# Designing a nanobody against a Pectobacterium AMP-binding protein

Target, an AMP-binding protein from Pectobacterium (possibly one domain): VDFNATDTDLPHALIHTLFEQQVALTPDATAIVFEEQHITYDELNRRANRLAHHLLSLNVKPDDRVALCLERSPDMVVGLLGILKAGAAYVPLDPAYPAERLAYMLDDAAPVVLLTHSSRRDAFHHALPT

Starting nanobody, numbered sequentially along the chain: QVQLVETGGGLVQAGGSLRLSCAASGNIPTPDSMGWYRQAPGKQRELVAAISKGGSTNYADSVQGRFTISRDNAKNAVYLQMNSLTPEDTAVYFCNADIGLPDLGDLPLHYWGQGTQVTVSS

Computed backbone of the complex, before any changes:
Amino acid sequence: VDFNATDTDLPHALIHTLFEQQVALTPDATAIVFEEQHITYDELNRRANRLAHHLLSLNVKPDDRVALCLERSPDMVVGLLGILKAGAAYVPLDPAYPAERLAYMLDDAAPVVLLTHSSRRDAFHHALPT
Amino acid sequence: QVQLVETGGGLVQAGGSLRLSCAASGNIPTPDSMGWYRQAPGKQRELVAAISKGGSTNYADSVQGRFTISRDNAKNAVYLQMNSLTPEDTAVYFCNADIGLPDLGDLPLHYWGQGTQVTVSS
Repeated sequence: VDFNATDTDLPHALIHTLFEQQVALTPDATAIVFEEQHITYDELNRRANRLAHHLLSLNVKPDDRVALCLERSPDMVVGLLGILKAGAAYVPLDPAYPAERLAYMLDDAAPVVLLTHSSRRDAFHHALPT
Repeated sequence: QVQLVETGGGLVQAGGSLRLSCAASGNIPTPDSMGWYRQAPGKQRELVAAISKGGSTNYADSVQGRFTISRDNAKNAVYLQMNSLTPEDTAVYFCNADIGLPDLGDLPLHYWGQGTQVTVSS
């Protein structure tokens, strides 16, 4: 995923703040180029806000862990930003890891919500019953 | 705000029965799937039973024939009838729902309740 924001050592909590500042400055500029898709700052921000709203409506609180298991894609960026906008702790799970390792990592993190595509749900269903 | 709320846990003697209930405390779309998981001390969390929106069920081998899952789509509720309980059924039981959100496309939220303790004494 090609993301135009600075790729730095900044804490993840600051990343969504800097992103929102950039949206205010250049809402129509391209924020992500993925394959042949161009997604603007405004569109990415709107999707991330919708995800954050849903997390908050499910009573996700500060310090709750939200796991994200998505391949590199615009959905992955929306997931990261949405989790951060909701104030939750982001837990990355690499979808390339074997199912047994993902199951262990998920049990260890004990997230309140897992965000993954429907096609991957069944892999977690049997190995991670949460 | 929405929460999955489990009720019906407690202490029961071996051979007894319990009925667990779980409902969303709020307005959500009808979940595509609801289910029950359990975690005994020192063990991984395991699937106990799951039920789809259309009524298809799946049970762990260890509970087949003793447990019955059902759901009420209008109430966004799921129930687990547990009969012929043994001490091996002692665990925290968690409600789970896979909540489809139309404005997120193929990116549903997989959500869990906080769990309810079931203890089966000999």

All structures and binding outcomes here are computed, not measured in a laboratory.

## Asp98Gln

Problem: Binder Asp98, in CDR3, packs against target Arg121 and forms a salt bridge with it. What is the expected effect of Asp98Gln?

Solution: It is expected to diminish binding, so the starting design remains the baseline. No reliable pose emerges. Neutral glutamine cannot form the salt bridge, on which this design may depend.

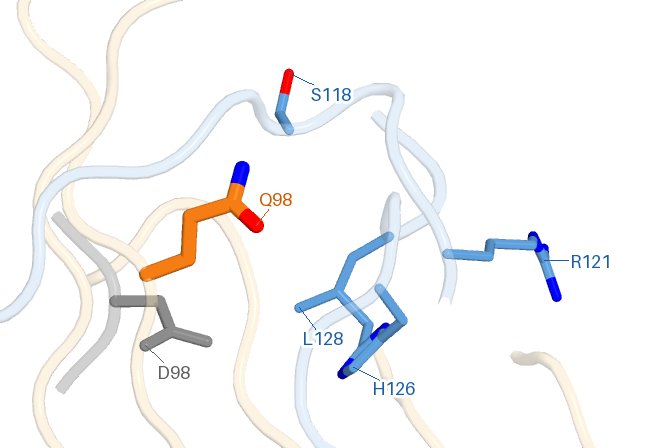
Asp98Gln near target Ser118 and Arg121, with the old side chain gray, the new one orange and target residues blue. These views use one predicted model apiece and draw its polar contacts as dashes; some don't hold up in repeat predictions, and the text doesn't count them.

## Tyr111Glu

Problem: Binder Tyr111, in CDR3, rests on target Leu58 and Val113. Hypothetically, would Tyr111Glu leave the nanobody worse at binding the target, or better?

Solution: Worse, by prediction, and the binder's placement becomes uncertain. A charged carboxylate is probably a poor substitute for an aromatic ring against these hydrophobic residues.

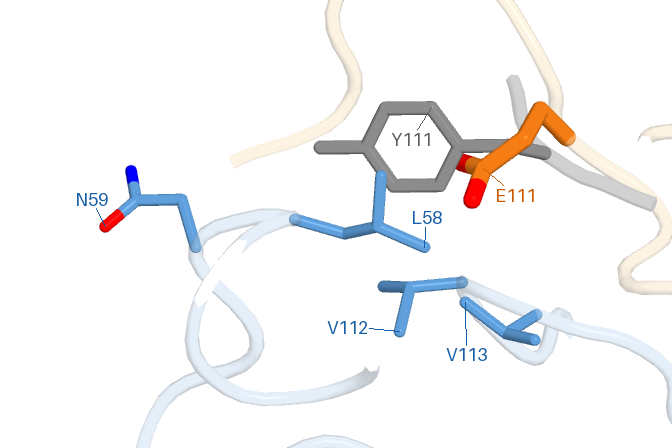
Tyr111Glu beside target Leu58 and Val113.

## Asn96Gln/Leu101Ala/His110Asp

Problem: In CDR3, Asn96 has no steady contact and Leu101 touches target His54. Binder His110 pairs backbones with target Leu114 and packs against Leu114, Thr116 and Arg121. Does Asn96Gln/Leu101Ala/His110Asp undermine the baseline?

Solution: Yes, predicted binding weakens, with no dependable pose. Lost packing at binder positions 101 and 110 is plausible, but no substitution can be blamed individually.

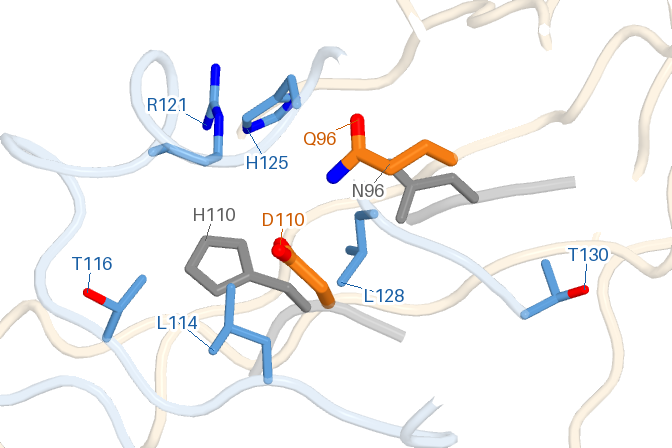
His110Asp and Asn96Gln near target Leu114, Thr116 and Arg121.

## Asp98Phe

Problem: Binder Asp98 still pairs with target Arg121 in the baseline. After Asp98Phe, how well does the nanobody bind?

Solution: Less well than before, the prediction suggests, and its position is unresolved. Like glutamine, phenylalanine removes the negative charge, and its ring apparently fails to compensate.

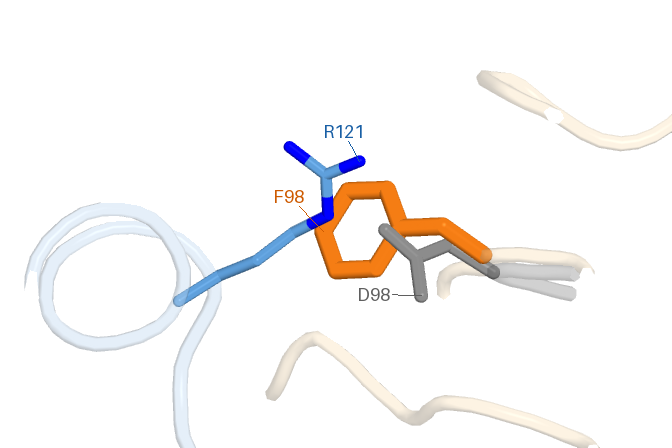
Asp98Phe, laid onto the earlier design's pose, beside target Arg121.

## Leu101Lys

Problem: Binder Leu101 lies against His54 on a target helix. How does Leu101Lys affect the favorability of binding?

Solution: Computed favorability goes down. The variant cannot be placed confidently, but this contact may prefer a hydrophobic side chain to a flexible, charged one.

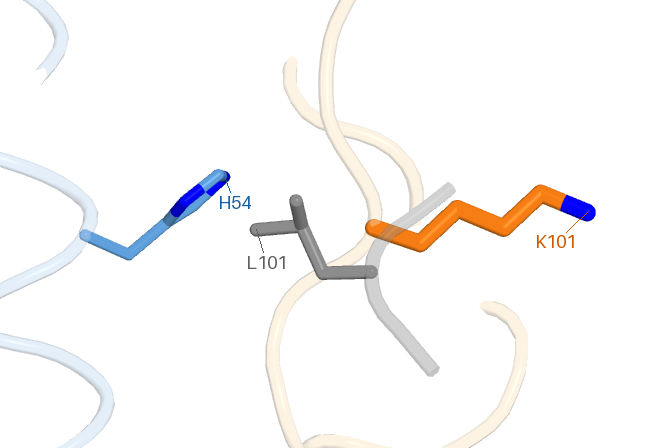
Leu101Lys beside target His54.

## Pro108Ile

Problem: Binder Pro108, in CDR3, only grazes target Leu114, Leu115, Thr116 and Ser118. What effect is expected from Pro108Ile?

Solution: It is expected to enhance binding greatly, and this variant becomes the baseline. Ile108 forms a backbone hydrogen bond with the backbone of target Thr116 and packs against Ser118 and Arg121. Proline lacks an amide hydrogen, so replacing it probably lets CDR3 pair further along the target strand. Binder Asp106 also gains a backbone bond to target Ser118, while binder Asp98 loses its salt bridge.

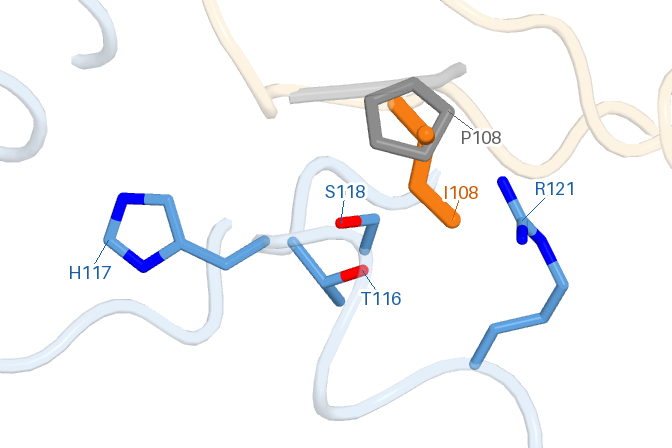
Pro108Ile alongside target Thr116, Ser118 and Arg121.

## Gly35Leu/Asp98Gln/Leu101Phe

Problem: Gly35, in CDR1, has no steady contact. Binder Asp98 now hydrogen-bonds to target His125, and binder Leu101 touches target His54. With Gly35Leu/Asp98Gln/Leu101Phe, would the nanobody be a worse binder or a better one?

Solution: Better, as modelled, and all three substitutions carry forward. Leu35 reaches target His125, and Phe101 keeps the His54 contact. Gln98 hydrogen-bonds to His125 and the backbone of target Arg121. Glutamine may be acceptable now because this baseline has no salt bridge at position 98 to lose, though the credit cannot be divided.

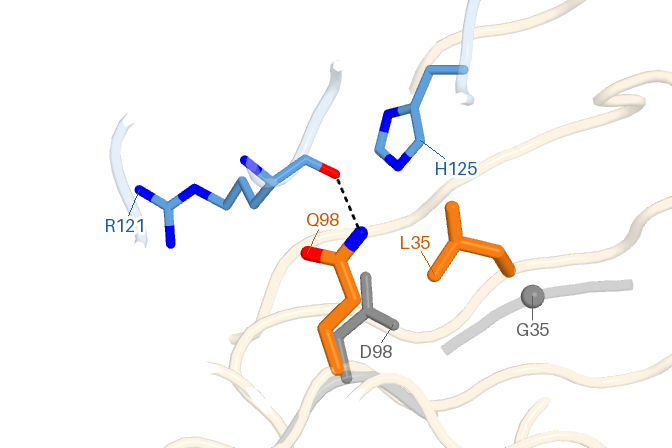
Asp98Gln and Gly35Leu near target Arg121 and His125.

## Asp103Leu

Problem: Binder Asp103, in CDR3, packs against target Arg50 and His54, with a backbone hydrogen bond to Arg50 and another hydrogen bond to His54. Does Asp103Leu undermine the baseline?

Solution: Yes, predicted binding falls sharply. Leu103 merely brushes Arg50, and binder Val2, Leu104 and Leu109 lose contacts along the same target helix. The loop probably sits less well against that helix as a whole.

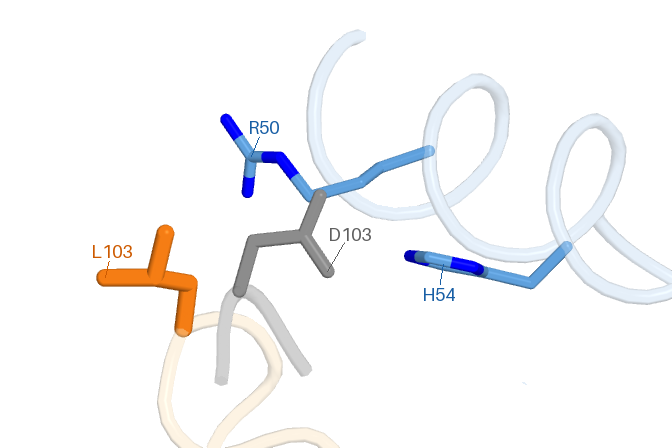
Asp103Leu beside target Arg50 and His54.

## Ile108Thr

Problem: Binder Ile108 pairs backbones with target Thr116 and touches Ser118. How well does the nanobody bind after Ile108Thr?

Solution: It is predicted to bind less well. Thr108 keeps the pairing and hydrogen-bonds to the Ser118 backbone, but binder Asp32 and Gln98 lose polar links to target Arg121. Beyond the backbone bond, a larger hydrophobic side chain seems to help.

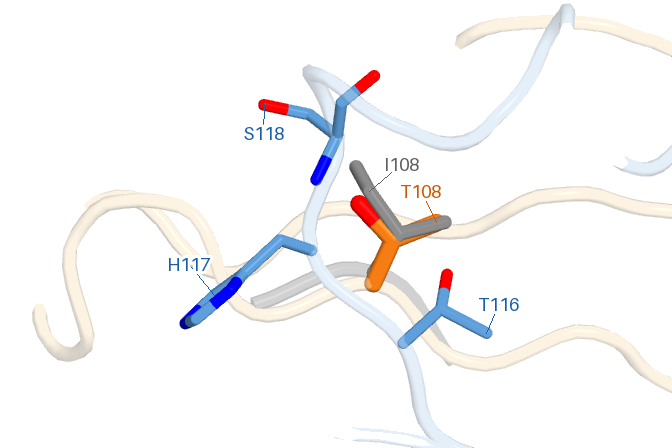
Ile108Thr alongside target Thr116, His117 and Ser118.

## Leu104Phe/Ile108Tyr/Tyr111Asn

Problem: In CDR3, Leu104 contacts target Arg50, Leu51 and His54; Ile108 meets target Thr116 and Ser118; and Tyr111 covers target Leu58 and Val113. How does Leu104Phe/Ile108Tyr/Tyr111Asn affect the favorability of binding?

Solution: It goes down steeply in the prediction. Phe104 and Tyr108 keep their partners, and Tyr108 adds a hydrogen bond to target Arg121. Asn111 bonds to the backbone of target Val112 but gives up the ring's packing. That loss is a plausible cause, echoing Tyr111Glu, although it is not isolated here.

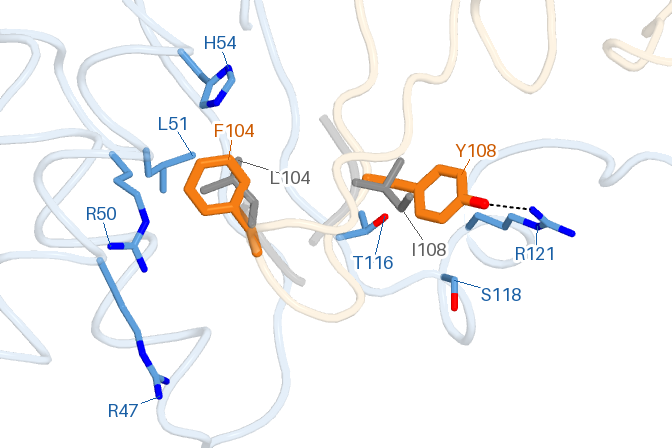
Ile108Tyr and Leu104Phe near target Arg50, His54, Thr116 and Arg121.

## Asp32Lys/Ile99Pro/Asp106Met

Problem: Asp32, in CDR1, forms a salt bridge with target Arg121. In CDR3, Ile99 touches target Leu58, while Asp106 touches target His117 and hydrogen-bonds to Ser118. What is expected of Asp32Lys/Ile99Pro/Asp106Met?

Solution: It is expected to diminish binding greatly, and no trustworthy pose remains. Lysine could repel Arg121, proline could distort the loop, and methionine cannot reproduce aspartate's side-chain hydrogen bonding. Any of these may contribute.

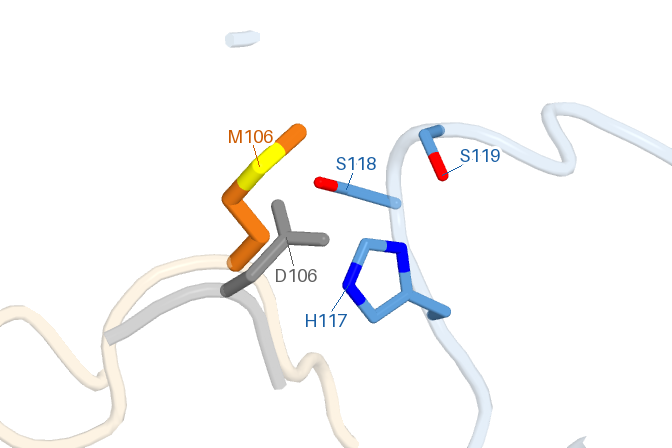
Asp106Met beside target His117, Ser118 and Ser119.

## Leu104Glu/Leu107Trp/His110Val

Problem: In CDR3, Leu104 meets target Arg50, Leu51 and His54; Leu107 meets target Leu70 and Asp75; and His110 engages target Leu114, Thr116 and Arg121. Would a nanobody carrying Leu104Glu/Leu107Trp/His110Val be worse at holding the target, or better?

Solution: Far worse, as computed, and the binder shifts. Glu104 forms a salt bridge with Arg50 but leaves Leu51, Trp107 spreads across a wider patch, and Val110 retains only Leu114. Binder Val2 loses its hold on target Ser57 and Leu58. The added contacts apparently do not repay the disrupted fit.

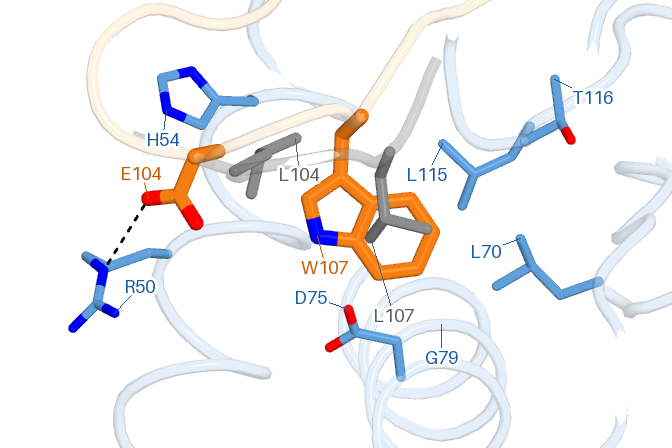
Leu107Trp and Leu104Glu near target Arg50, His54, Leu70 and Asp75.

## Asp32Tyr

Problem: Binder Asp32 pairs its charge with target Arg121. Does Asp32Tyr undermine what the baseline does well?

Solution: No, it builds on it: predicted binding improves, and this variant becomes the baseline. Tyr32 packs against Arg121, binder Gln98 gains a hydrogen bond to target Asp122, and binder Phe101 reaches target Leu58. A ring may suit arginine's flat, charged group while costing less to strip of water than a carboxylate does.

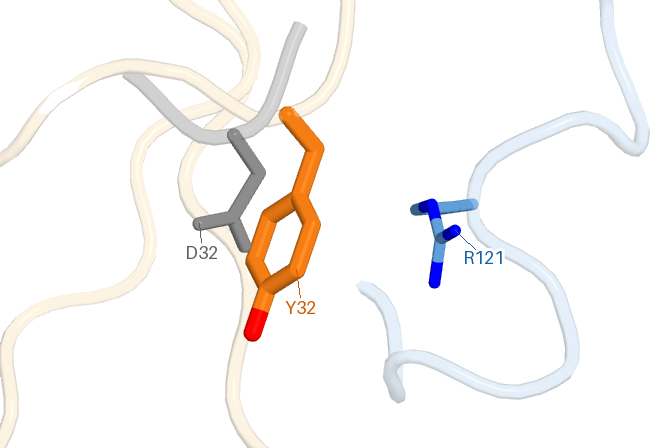
Asp32Tyr beside target Arg121.

## Tyr32Asp/Gln98Asp/Ile108Arg

Problem: Binder Tyr32, Gln98 and Ile108 all touch target Arg121. Gln98 also bonds to target Asp122, and Ile108 meets target Thr116 and Ser118. After Tyr32Asp/Gln98Asp/Ile108Arg, how well does the nanobody bind?

Solution: Less well than before, by prediction. Neither aspartate finds a steady partner, and Arg108 keeps the backbone pairing but leaves Arg121. Dismantling the packing around that target arginine is the likely collective cost.

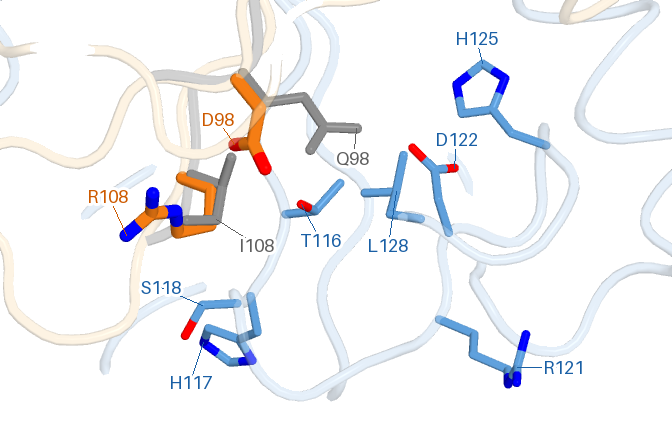
Ile108Arg and Gln98Asp near target Thr116, Arg121 and Asp122.

## Asp103Thr/Leu107Ile/Ile108Leu

Problem: In CDR3, Asp103 bonds to target Arg50 and His54; Leu107 touches target Leu70 and Asp75; and Ile108 meets target Thr116, Ser118 and Arg121. How does Asp103Thr/Leu107Ile/Ile108Leu affect the favorability of binding?

Solution: Computed favorability is essentially unaffected, so the baseline stays. Thr103 preserves the hydrogen bonds, Ile107 trades target Leu70 for Leu115, and Leu108 keeps isoleucine's partners. The replacements seem similar enough to do the same jobs.

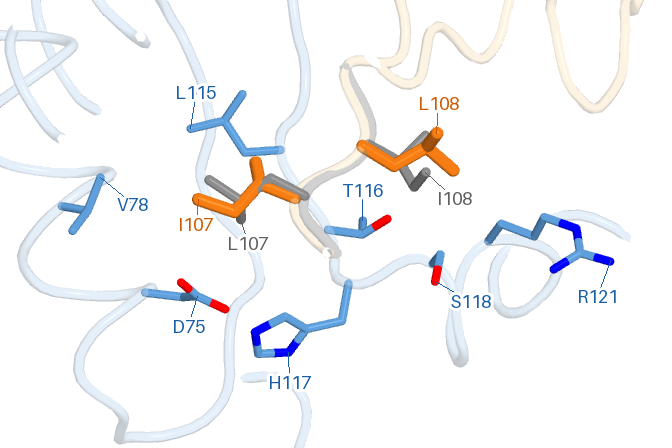
Ile108Leu and Leu107Ile near target Asp75, Leu115, Thr116 and Arg121.

## Asp103Tyr

Problem: Binder Asp103 packs against target Arg50 and His54 and hydrogen-bonds to both. What is the expected effect of Asp103Tyr?

Solution: Essentially no effect is expected, and the substitution is not kept. Tyr103 leaves His54 but retains the packing and backbone bond with Arg50. Threonine also keeps these and leucine does not, so holding Arg50 appears more important than carrying a negative charge.

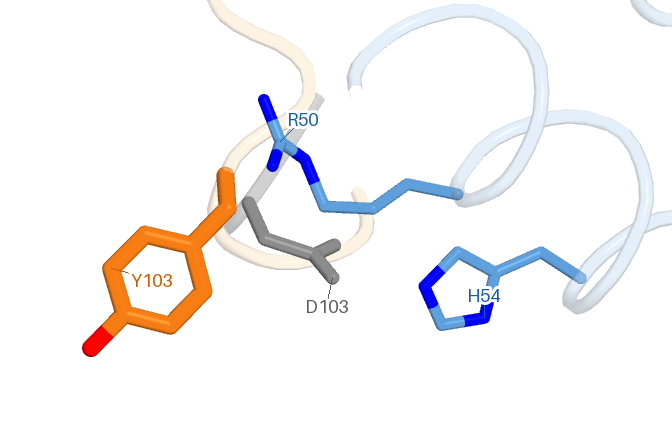
Asp103Tyr beside target Arg50 and His54.

## Phe101Ile

Problem: Binder Phe101 spans target His54 and Leu58. Hypothetically, would the nanobody grip its target worse or better with Phe101Ile?

Solution: Worse, as modelled. Ile101 touches only His54, and binder Leu104 loses its contact with that histidine. The longer aromatic side chain probably bridges neighboring turns of the helix more effectively.

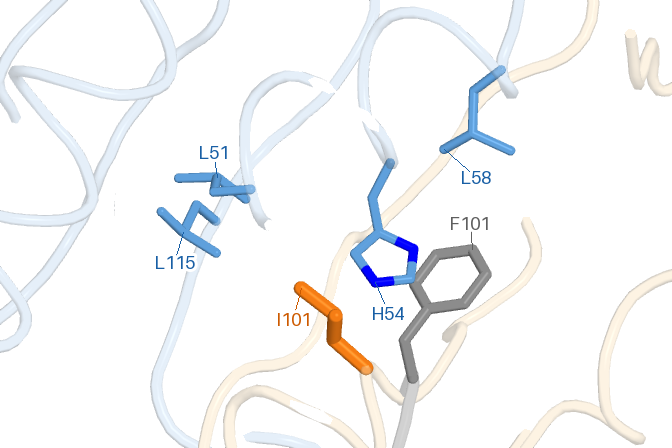
Phe101Ile near target His54 and Leu58.

## Tyr32Phe

Problem: Binder Tyr32 lies against target Arg121. Does Tyr32Phe undermine the baseline?

Solution: No, predicted binding keeps pace, and the baseline retains tyrosine. Phe32 also packs against Arg121, suggesting that the ring matters and the hydroxyl is dispensable.

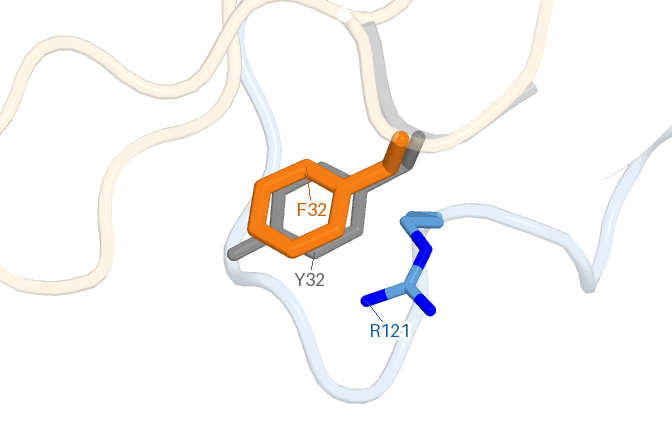
Tyr32Phe beside target Arg121.

## Asp32Tyr/Gly35Leu/Asp98Gln/Leu101Phe/Pro108Ile

The best design overall carries these substitutions. It is predicted to bind far better than the starting nanobody, with a confidently modelled interface.

Final sequence: QVQLVETGGGLVQAGGSLRLSCAASGNIPTPYSMLWYRQAPGKQRELVAAISKGGSTNYADSVQGRFTISRDNAKNAVYLQMNSLTPEDTAVYFCNAQIGFPDLGDLILHYWGQGTQVTVSS

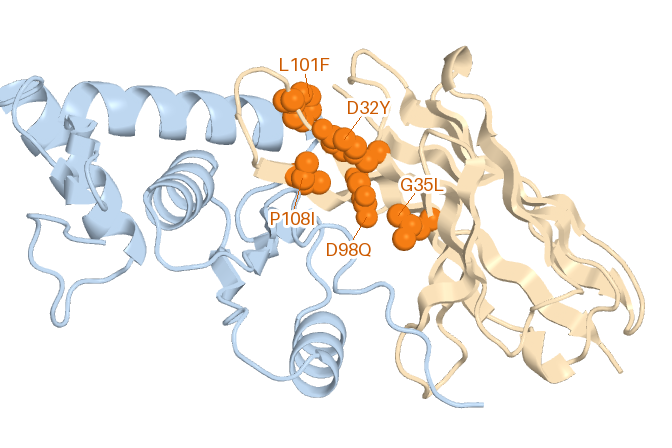
The final complex, with the target pale blue, the binder pale orange and side chains that differ from the start as orange spheres.

## What this target wants from a binder

The predictions favor a binder that pairs its backbone along the target strand: binder residues 106, 108, 110 and 112 meet target Ser118, Thr116, Leu114 and Val112, respectively. Position 108 does best with a free backbone amide and an aliphatic side chain such as isoleucine, with leucine tolerated in combination.

Around target Arg121, they favor an aromatic ring at binder position 32 over a salt bridge. Binder Gln98 and Leu35 add contacts on the same target loop, although their benefit appears only in a combined variant.

Along the target helix from Arg50 to Leu58, they favor phenylalanine at binder position 101 and tyrosine at 111, supported by hydrophobic packing from binder Val2, Ile99, Leu104 and Leu109. Binder position 103 accepts aspartate, tyrosine or, in combination, threonine, all of which keep hold of target Arg50.

On the binder, the predictions argue against proline or threonine at 108, leucine at 103, lysine or isoleucine at 101, and glutamate at 111. They also caution against gaining a salt bridge or hydrogen bond at the expense of existing packing.